Side-chain swaps in a minibinder against 5-formyltetrahydrofolate cyclo-ligase

The target is 5-formyltetrahydrofolate cyclo-ligase from Pirellulaceae.

Target sequence: MGRAGRTLPGSVRTGCIGRIVDKNQLRRLARQARQSQQERDRLSEAICARLHDLEAFRQARRVLWYVGARDEVATRAAITSSLTADQSVAVPYCVGDDLRLFDLQSTDELVRGAFGIEEPAEQLRVDSDRNVTPEQVDFVIVPGLAFDLAGGRLGYGRGYYDRTLERLREGTLRVALAFECQIFDRVPMEPHDIRMDLILTERQAIDCR

Starting binder: SKEELFEELVALLDKIDKELYPSLTEEEKDKVLEYIDEFRYASPGGFTEEEIREMLEYLREVERKH

In silico complex, binder last:
């Protein structure tokens, strides 16, 4: 018995049944759906509460968090909670085509740039003791524009997370935070695209393993 | 230089996002959001000069119309 495509609440119509939607078309649909949602903070709180209820998350010693920007799931309050607990927190910043991971010790170390994007202050990045490699991470919280029930993920178009996720050690969980409106029937996946293990929404925890 | 073009691109995109977005057509809104997504994890090293010039050409035309 397979998990046939579930009808998604608030889903965007993709046209003909069975037709493959190209990634750019899906990005446009996903952005529109997320932009139409008006309860970002309330739904983000529910999503992060569901994350906190995961035993694997509570047992993780080093978590890679993204810092939610614009209409993404808001993560700042949950990052603050991780920092006050006995968890190490890593956050990404970009160098060239790749993500570098920074051991965050306080949200005061984040600097807001264009488009509401926060990264660790540049002067702190020179400290090699703050460098975290993907192999050192126990649990990864992954952003994206669209997801499906099989763990397919559509990112922002430049492959930063896929390249970082390839470097994780065996057993590290890849967990997406998503609004229900970001769940689609099928995300087109290429051979190098990395699937999620779990997807958490304001309504459910989807086990994609 | 590529770095100067990148800074110009970020500034123009930020201006359009903050000041013109409500007046944009749906097609223009879609394109602006697509560009902002490309900056989600971005540095000058992640773009070719040709990409930057292409994005600037489009955004300059959007700014001119609005």
């Amino acid at each position: 018995m397979g998990r046939a495509g579930r009808t998604l609440p608030g889903s965007v119509r993709t046209g003909c049944i069975g037709r493959i939607v190209d990634k750019n078309q899906l990005r446009r649909l996903a952005r529109q759906a997320r932009q139409s949602q008006q309860e970002r903070d309330r739904l983000s709180e529910a999503i992060c509460a569901r994350l906190h209820d995961l035993e694997a998350f509570r047992q993780a010693r080093r978590v890679l968090w993204y810092v939610g920007a614009r209409d993404e799931v808001a993560t700042r309050a949950a990052i603050t909670s991780s920092l006050t607990a006995d968890q190490s927190v890593a956050v990404p910043y970009c160098v060239g085509d790749d993500l570098r991971l920074f051991d965050l010790q306080s949200t005061d170390e984040l600097v807001r740039g264009a488009f509401g994007i926060e990264e660790p202050a540049e002067q702190l990045r020179v400290d090699s003791d703050r460098n975290v490699t993907p192999e050192q991470v126990d649990f990864v919280i992954v952003p994206g524009l669209a997801f499906d029930l099989a763990g397919g993920r559509l990112g922002y178009g430049r492959g930063y997370y896929d390249r970082t996720l390839e470097r994780l050690r065996e057993g590290t969980l890849r967990v997406a935070l998503a609004f229900e409106c970001q769940i689609f029937d099928r995300v087109p996946m290429e051979p190098h695209d990395i699937r999620m293990d779990l997807i958490l929404t304001e309504r459910q925890a989807i086990d994609c393993r | 230089s590529k770095e100067e073009l990148f800074e110009e691109l970020v500034a123009l995109l930020d201006k359009i996002d903050k000041e013109l977005y409500p007046s944009l057509t749906e097609e223009e809104k879609d394109k602006v959001l697509e560009y902002i997504d490309e900056f989600r994890y971005a540095s000058p090293g992640g773009f070719t000069e040709e990409e930057i010039r292409e994005m600037l050409e489009y955004l300059r035309e959007v700014e001119r119309k609005h």

All structures and binding outcomes here are computed predictions, not measurements.

Variant 1. The starting binder is the parent for Phe39Gln/Gly45Ala/Glu51Arg. Phe39, in helix 2, rests on target Phe115, the loop residue Gly45 grazes target Gly96 and Asp97, and Glu51, in helix 3, forms a salt bridge with target Arg158. These swaps are predicted to yield a much looser binder. Gln39 still meets Phe115, but Arg51 finds no partner, and binder Glu38 also loses its bridge to Arg158. Bringing a positive charge toward that arginine is a likely cause.

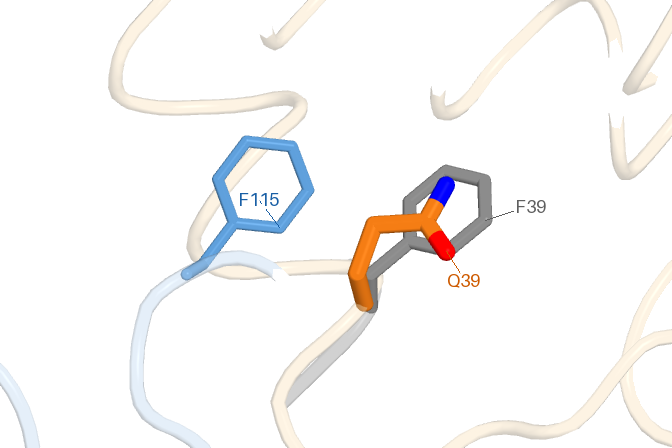
Phe39Gln beside target Phe115, with the old side chain gray, the new one orange and target residues blue. In every panel, a dashed line is a polar contact in that particular model; only those that persist from model to model count as bonds in the text.

Variant 2. Leu33Glu/Asp37Glu/Ser43Gly alters helix 2 and the following loop. Leu33 only brushes target Arg31, Gln35 and Arg70, Asp37 bridges to target Arg31 and touches Tyr156, and Ser43 hydrogen-bonds to the backbone of target Gly96. Introduce these swaps and you get a predicted improvement in binding, making this the new parent. Glu33 pairs with Arg70, the longer Glu37 keeps its contacts while reaching target Leu145, and the Gly43 backbone bonds to target Tyr160. Binder Asp14 also engages target Ala114 and Phe115. Long acidic side chains seem to suit this arginine-rich surface, though the credit cannot be divided.

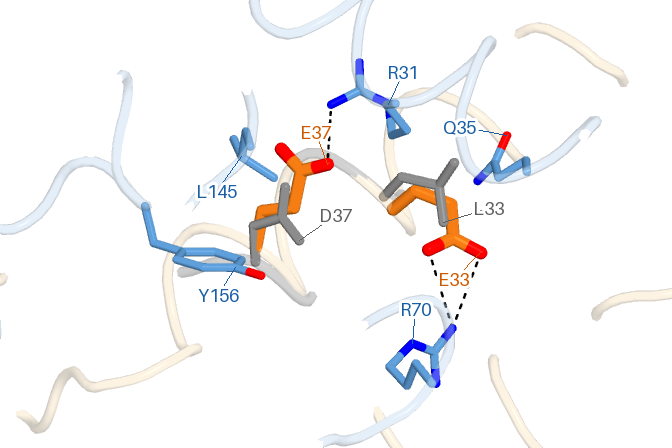
Asp37Glu and Leu33Glu with target Arg31, Gln35, Arg70, Leu145 and Tyr156.

Variant 3. In Phe39Ile/Tyr41Trp, one swap replaces the ring against target Phe115. The other enlarges a loop residue nestled among target Tyr66, Pro92, Leu99, Pro143, Tyr156 and Tyr161. Once modeled, the pair appears to leave binding essentially unaffected, so the parent stays. Trp41 touches the same pocket residues, while Ile39 makes only slight contact with Phe115. Both swaps may be neutral, or their effects may cancel.

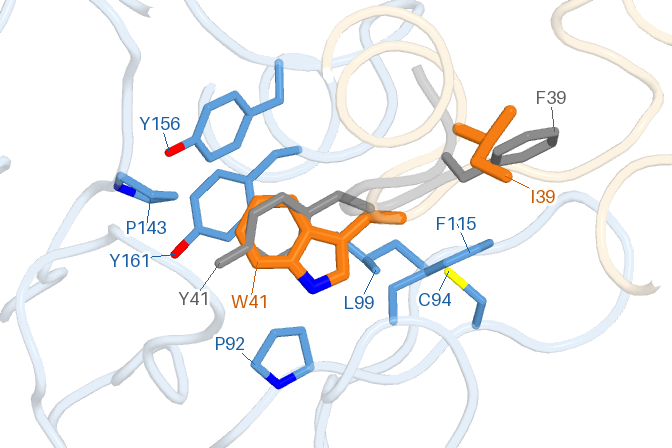
Tyr41Trp and Phe39Ile with target residues including Pro92, Leu99, Phe115, Tyr156 and Tyr161.

Variant 4. Glu34Phe/Glu37Phe replaces two acids in helix 2. Glu34 skims target Arg31, while Glu37 bridges to it and lies against target Leu145 and Tyr156. The swaps yield a far looser binder in the prediction. Phe34 meets target Arg27, and Phe37 lies against target Arg70, Glu72 and Tyr156. The new packing apparently cannot make up for the lost charge pairing with Arg31.

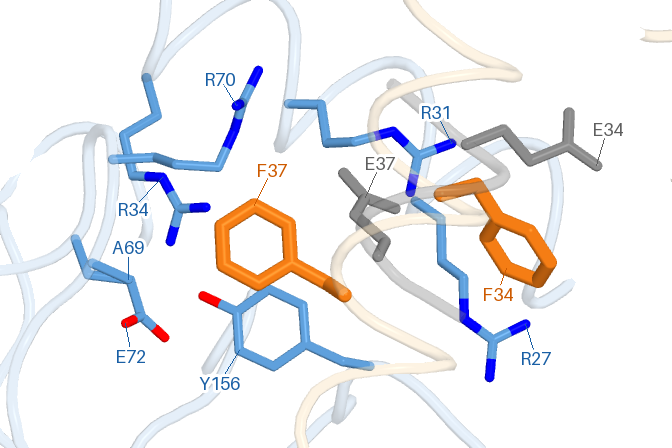
Glu37Phe and Glu34Phe with target residues including Arg27, Arg31, Arg70, Glu72 and Tyr156.

Variant 5. Next comes Ile36Ser/Tyr41His/Pro44Ile. Ile36, in helix 2, sits against target Arg70 and Phe115, Tyr41 occupies the pocket, and Pro44 lightly touches target Gly96 and Tyr160. Make these swaps and the result is a steep predicted decline in binding. The binder cannot be placed reliably, so there are no new contacts to read. Shrinking two well-packed residues and making them more polar plausibly removes important hydrophobic contact.

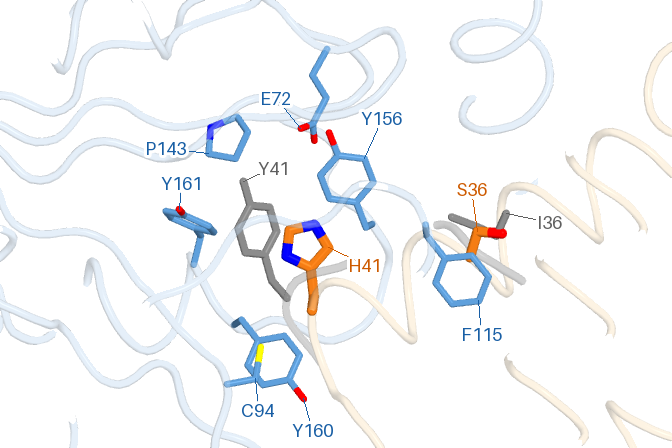
Tyr41His and Ile36Ser with target residues including Phe115, Pro143, Tyr156 and Tyr161.

Variant 6. Ile36Glu/Phe39Tyr/Gly43Lys changes two residues that contact target Phe115, along with the glycine whose backbone bonds to target Tyr160. In the model, this set appears to impair binding severely. Again the binder's position is too uncertain to interpret. A charge against the Phe115 ring could be costly, as could a long side chain in place of glycine.

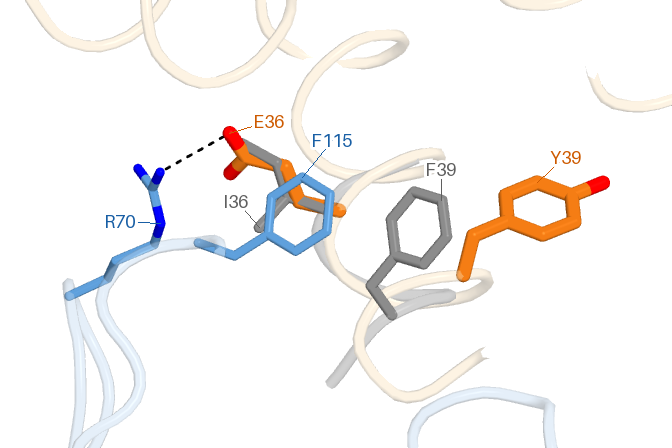
Ile36Glu and Phe39Tyr with target Arg70 and Phe115.

Variant 7. Tyr41Val/Gly43His replaces the pocket-filling ring and the glycine bonded to target Tyr160. Applied to the parent, it is expected to yield a much looser binder. Val41 touches target Cys94 and Tyr160 instead of the pocket lining, and His43 makes no lasting contact. Valine is probably too short to fill the cavity, and the lost backbone bond may add to the cost.

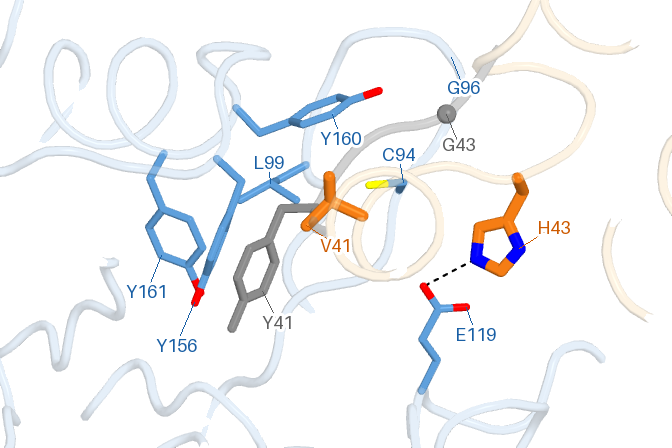
Tyr41Val and Gly43His with target residues including Cys94, Gly96, Leu99, Tyr160 and Tyr161.

Variant 8. Glu37Asp/Glu38Gln/Tyr41Phe makes conservative changes to the acid paired with target Arg31, its helix 2 neighbor paired with target Arg158, and the pocket tyrosine. Introduce them and what you get is a predicted decline in binding, though not a drastic one. Asp37 keeps its bridge but no longer reaches target Leu145, Gln38 holds Arg158 through a hydrogen bond, and Phe41 loses target Tyr66. Shorter reach at positions 37 and 41 may explain the result.

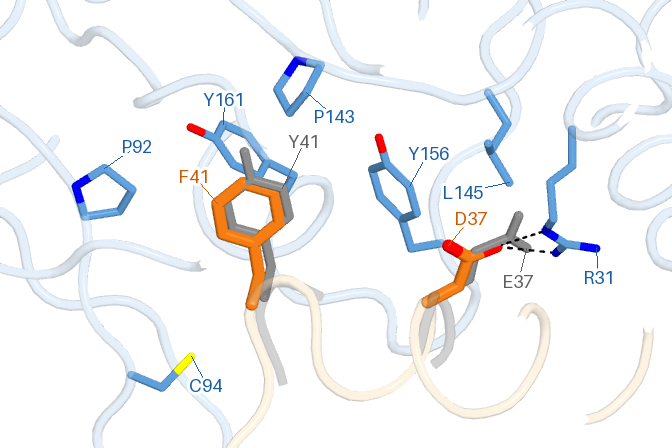
Tyr41Phe and Glu37Asp with target residues including Arg31, Pro92, Leu145, Tyr156 and Tyr161.

Variant 9. Glu33Asp/Arg40Asn shortens two helix 2 residues. Glu33 pairs with target Arg70, while Arg40 bridges to target Glu72, bonds to the Val67 backbone and lies along Ile117 and Tyr156. The modeled pair appears to impair binding greatly, and no trustworthy complex emerges. Asparagine has neither arginine's length nor its charge, so it probably cannot maintain that network.

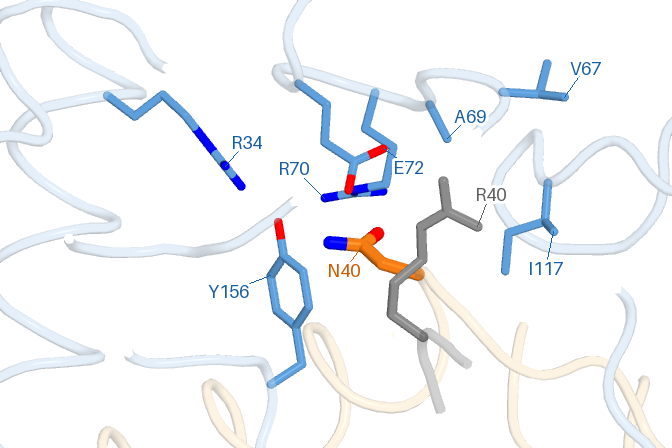
Arg40Asn with target residues including Val67, Glu72, Ile117 and Tyr156.

Variant 10. Consider Asp30Asn/Gly43Lys/Phe47Met/Glu51Tyr. Asp30, in helix 2, bridges to target Arg31, Gly43 bonds to target Tyr160, and both Glu51 and the loop residue Phe47 engage target Arg158. Together the swaps yield a binder predicted to be far looser. Asn30 hydrogen-bonds to Arg31 and the target's Arg28 backbone, but Lys43 only grazes Tyr160, and Met47 and Tyr51 lose touch with the target. The weakened hold on Arg158 and Tyr160 is a likely explanation.

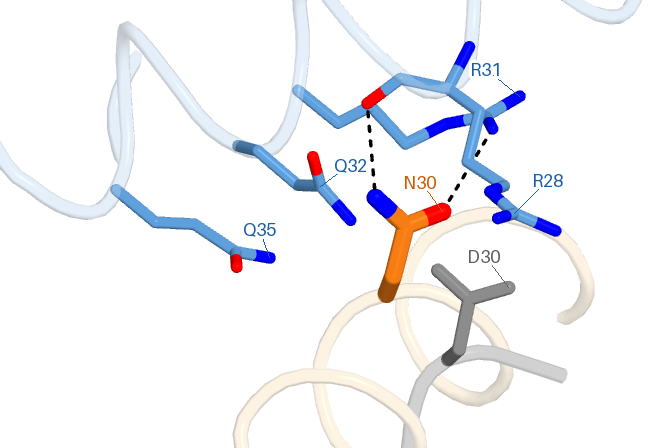
Asp30Asn with target Arg28, Arg31, Gln32 and Gln35.

Variant 11. Asp17Val/Pro44Thr replaces a helix 1 acid paired with target Arg70 and the proline that brushes target Gly96 and Tyr160. Put these in and you get a sharp drop in predicted binding. Val17 hardly reaches Arg70, Thr44 has no stable partner, and binder Gly45 loses its backbone bond to Gly96. Both the missing salt bridge and a more flexible loop could contribute.

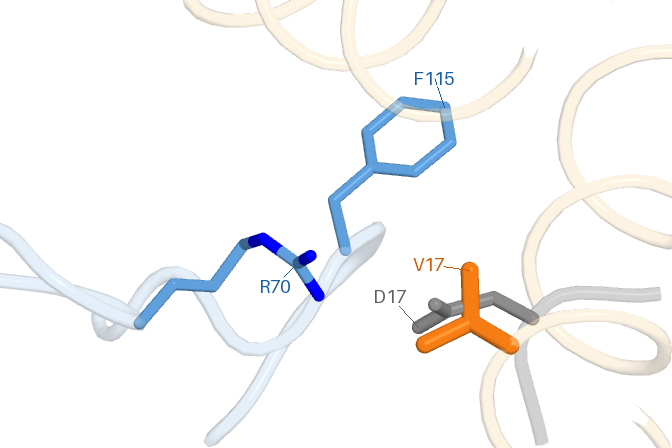
Asp17Val with target Arg70 and Phe115.

Variant 12. Tyr41Trp/Leu59Ala revisits the pocket tyrosine, this time alongside a helix 3 leucine that makes no regular target contact. When modeled, the pair appears to enhance binding, and it becomes the parent. Trp41 meets the same residues as the tyrosine, and Ala59 stays clear of the target. The larger ring may fill the pocket better, but it brought no net gain in variant 3, so an indirect effect of Ala59 is also possible.

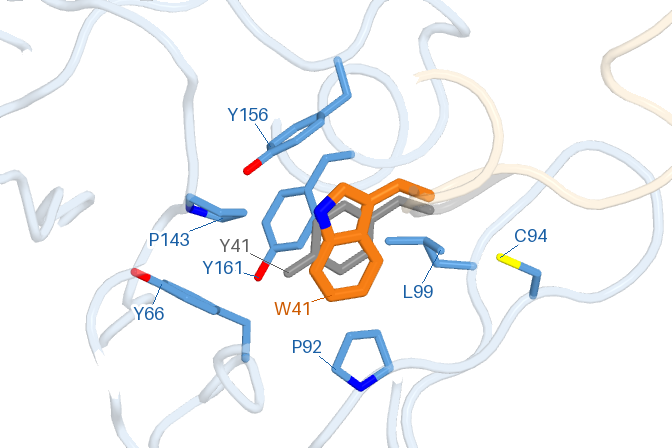
Tyr41Trp with target residues including Tyr66, Pro92, Leu99, Pro143, Tyr156 and Tyr161.

Variant 13. In Tyr21Glu/Glu51Ala, the helix 1 tyrosine has no persistent target contact in the parent, whereas Glu51 bridges to target Arg158. The swaps are computed to yield a much looser binder. Neither new residue engages the target, and binder Glu37 loses target Leu145. The missing bridge is the simplest explanation, although Tyr21 could matter to the binder's fold.

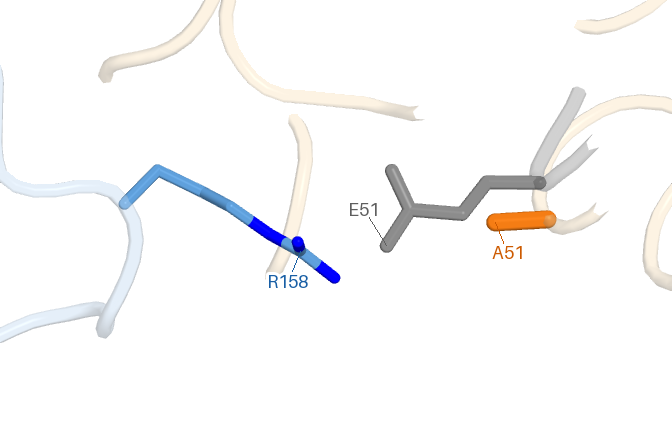
Glu51Ala with target Arg158.

Variant 14. Phe39His/Gly43Ala/Phe47Ser replaces residues that contact target Phe115, Tyr160 and Arg158, respectively. Introduce the set and you get a large predicted decline in binding. Ser47 hydrogen-bonds to Arg158, but His39 scarcely meets Phe115, and Ala43 lacks the backbone bond to Tyr160. Binder Trp41 trades target Tyr66 and Pro143 for Cys94 and Tyr160, suggesting that the altered loop seats it less well.

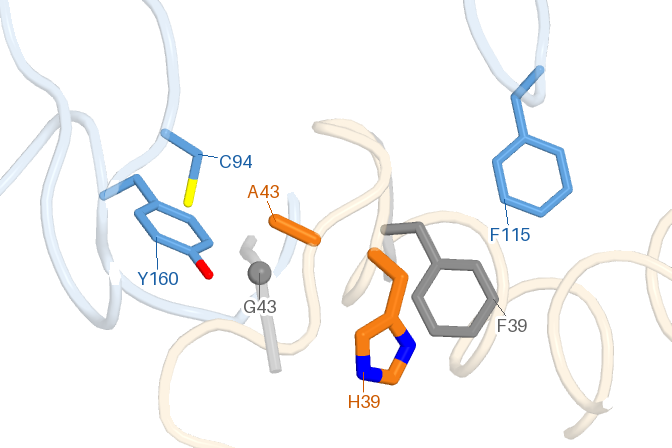
Gly43Ala and Phe39His with target Cys94, Phe115 and Tyr160.

Variant 15. Ala42Ser/Glu51Lys changes a loop alanine tucked against target Arg158 and Tyr160, plus the acid paired with Arg158. The modeled combination appears to impair binding heavily. Ser42 keeps Arg158 but loses Tyr160, and Lys51 finds no partner. As in variant 1, reversing the charge near Arg158 is a probable cause.

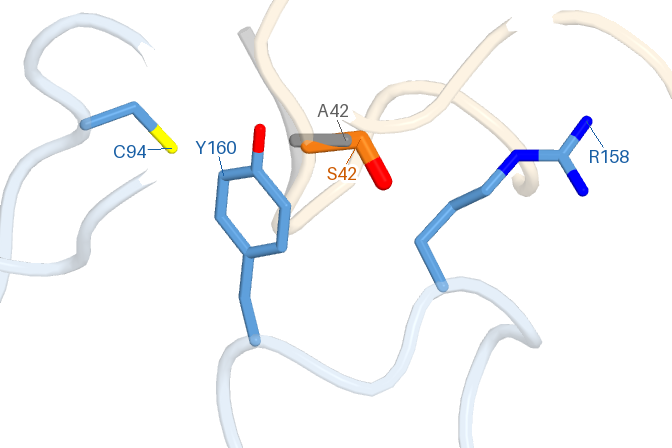
Ala42Ser with target Cys94, Arg158 and Tyr160.

Variant 16. Glu7Lys/Asp30Glu/Glu38Gln/Phe39Ile spans helices 1 and 2. Glu7 makes no consistent target contact, Asp30 bridges to target Arg28 and Arg31, Glu38 bridges to target Arg158, and Phe39 rests on target Phe115. These swaps yield a tighter predicted binder and are kept. Lys7 stays off the target, Glu30 and Ile39 make only glancing contact, and Gln38 hydrogen-bonds to Arg158. Binder Gly45 regains its backbone bond to target Gly96, while Trp41 loses target Leu99. With salt bridges lost, the contacts do not readily explain the gain.

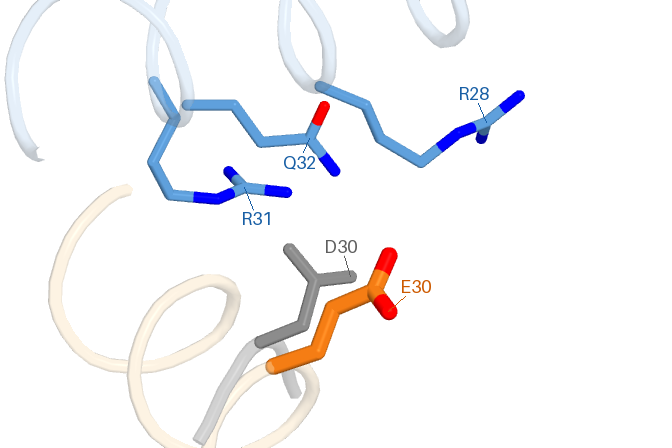
Asp30Glu with target Arg28, Arg31 and Gln32.

The best design overall is variant 16, which also carries the swaps from variants 2 and 12. It is predicted to bind far better than the starting binder, and its interface is modeled with confidence.

Final binder: SKEELFKELVALLDKIDKELYPSLTEEEKEKVEEYIEQIRWAGPGGFTEEEIREMLEYAREVERKH

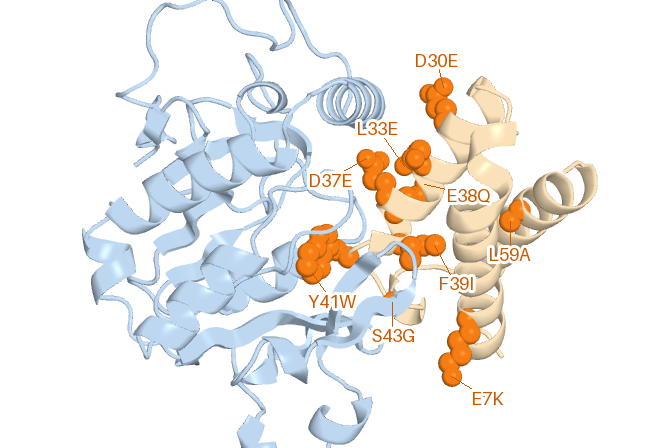
The final complex, with the target pale blue, the binder pale orange and side chains that differ from the start shown as orange spheres.

What the predictions favor against this target is a large aromatic anchor supported by well-placed charges, though every position was tested in combination with others. Binder position 41 suits tryptophan or tyrosine, filling the pocket of target Tyr66, Pro92, Pro143, Tyr156 and Tyr161. Next to it, binder Arg40 has the length and charge to reach target Glu72 and the Val67 backbone.

The predictions also favor acids facing the target's arginines: Asp17 and Glu33 for Arg70, Glu37 for Arg31, and Glu51 for Arg158. Not every bridge is needed, since those from binder positions 30 and 38 are absent in the best design. Hydrophobic binder residues Val10, Leu13 and Ile36 cover target Phe115, while Asp14 bonds to its backbone. In the loop, small Ala42 and Gly43 fit against target Tyr160, and Phe47 lies against target Arg158.

The changes to avoid, judging by the variants with poorer predicted binding, are a smaller residue at 41, a short neutral one at 40, a polar one at 36, anything larger than glycine at 43, and loss of the acid at 17, 37 or 51.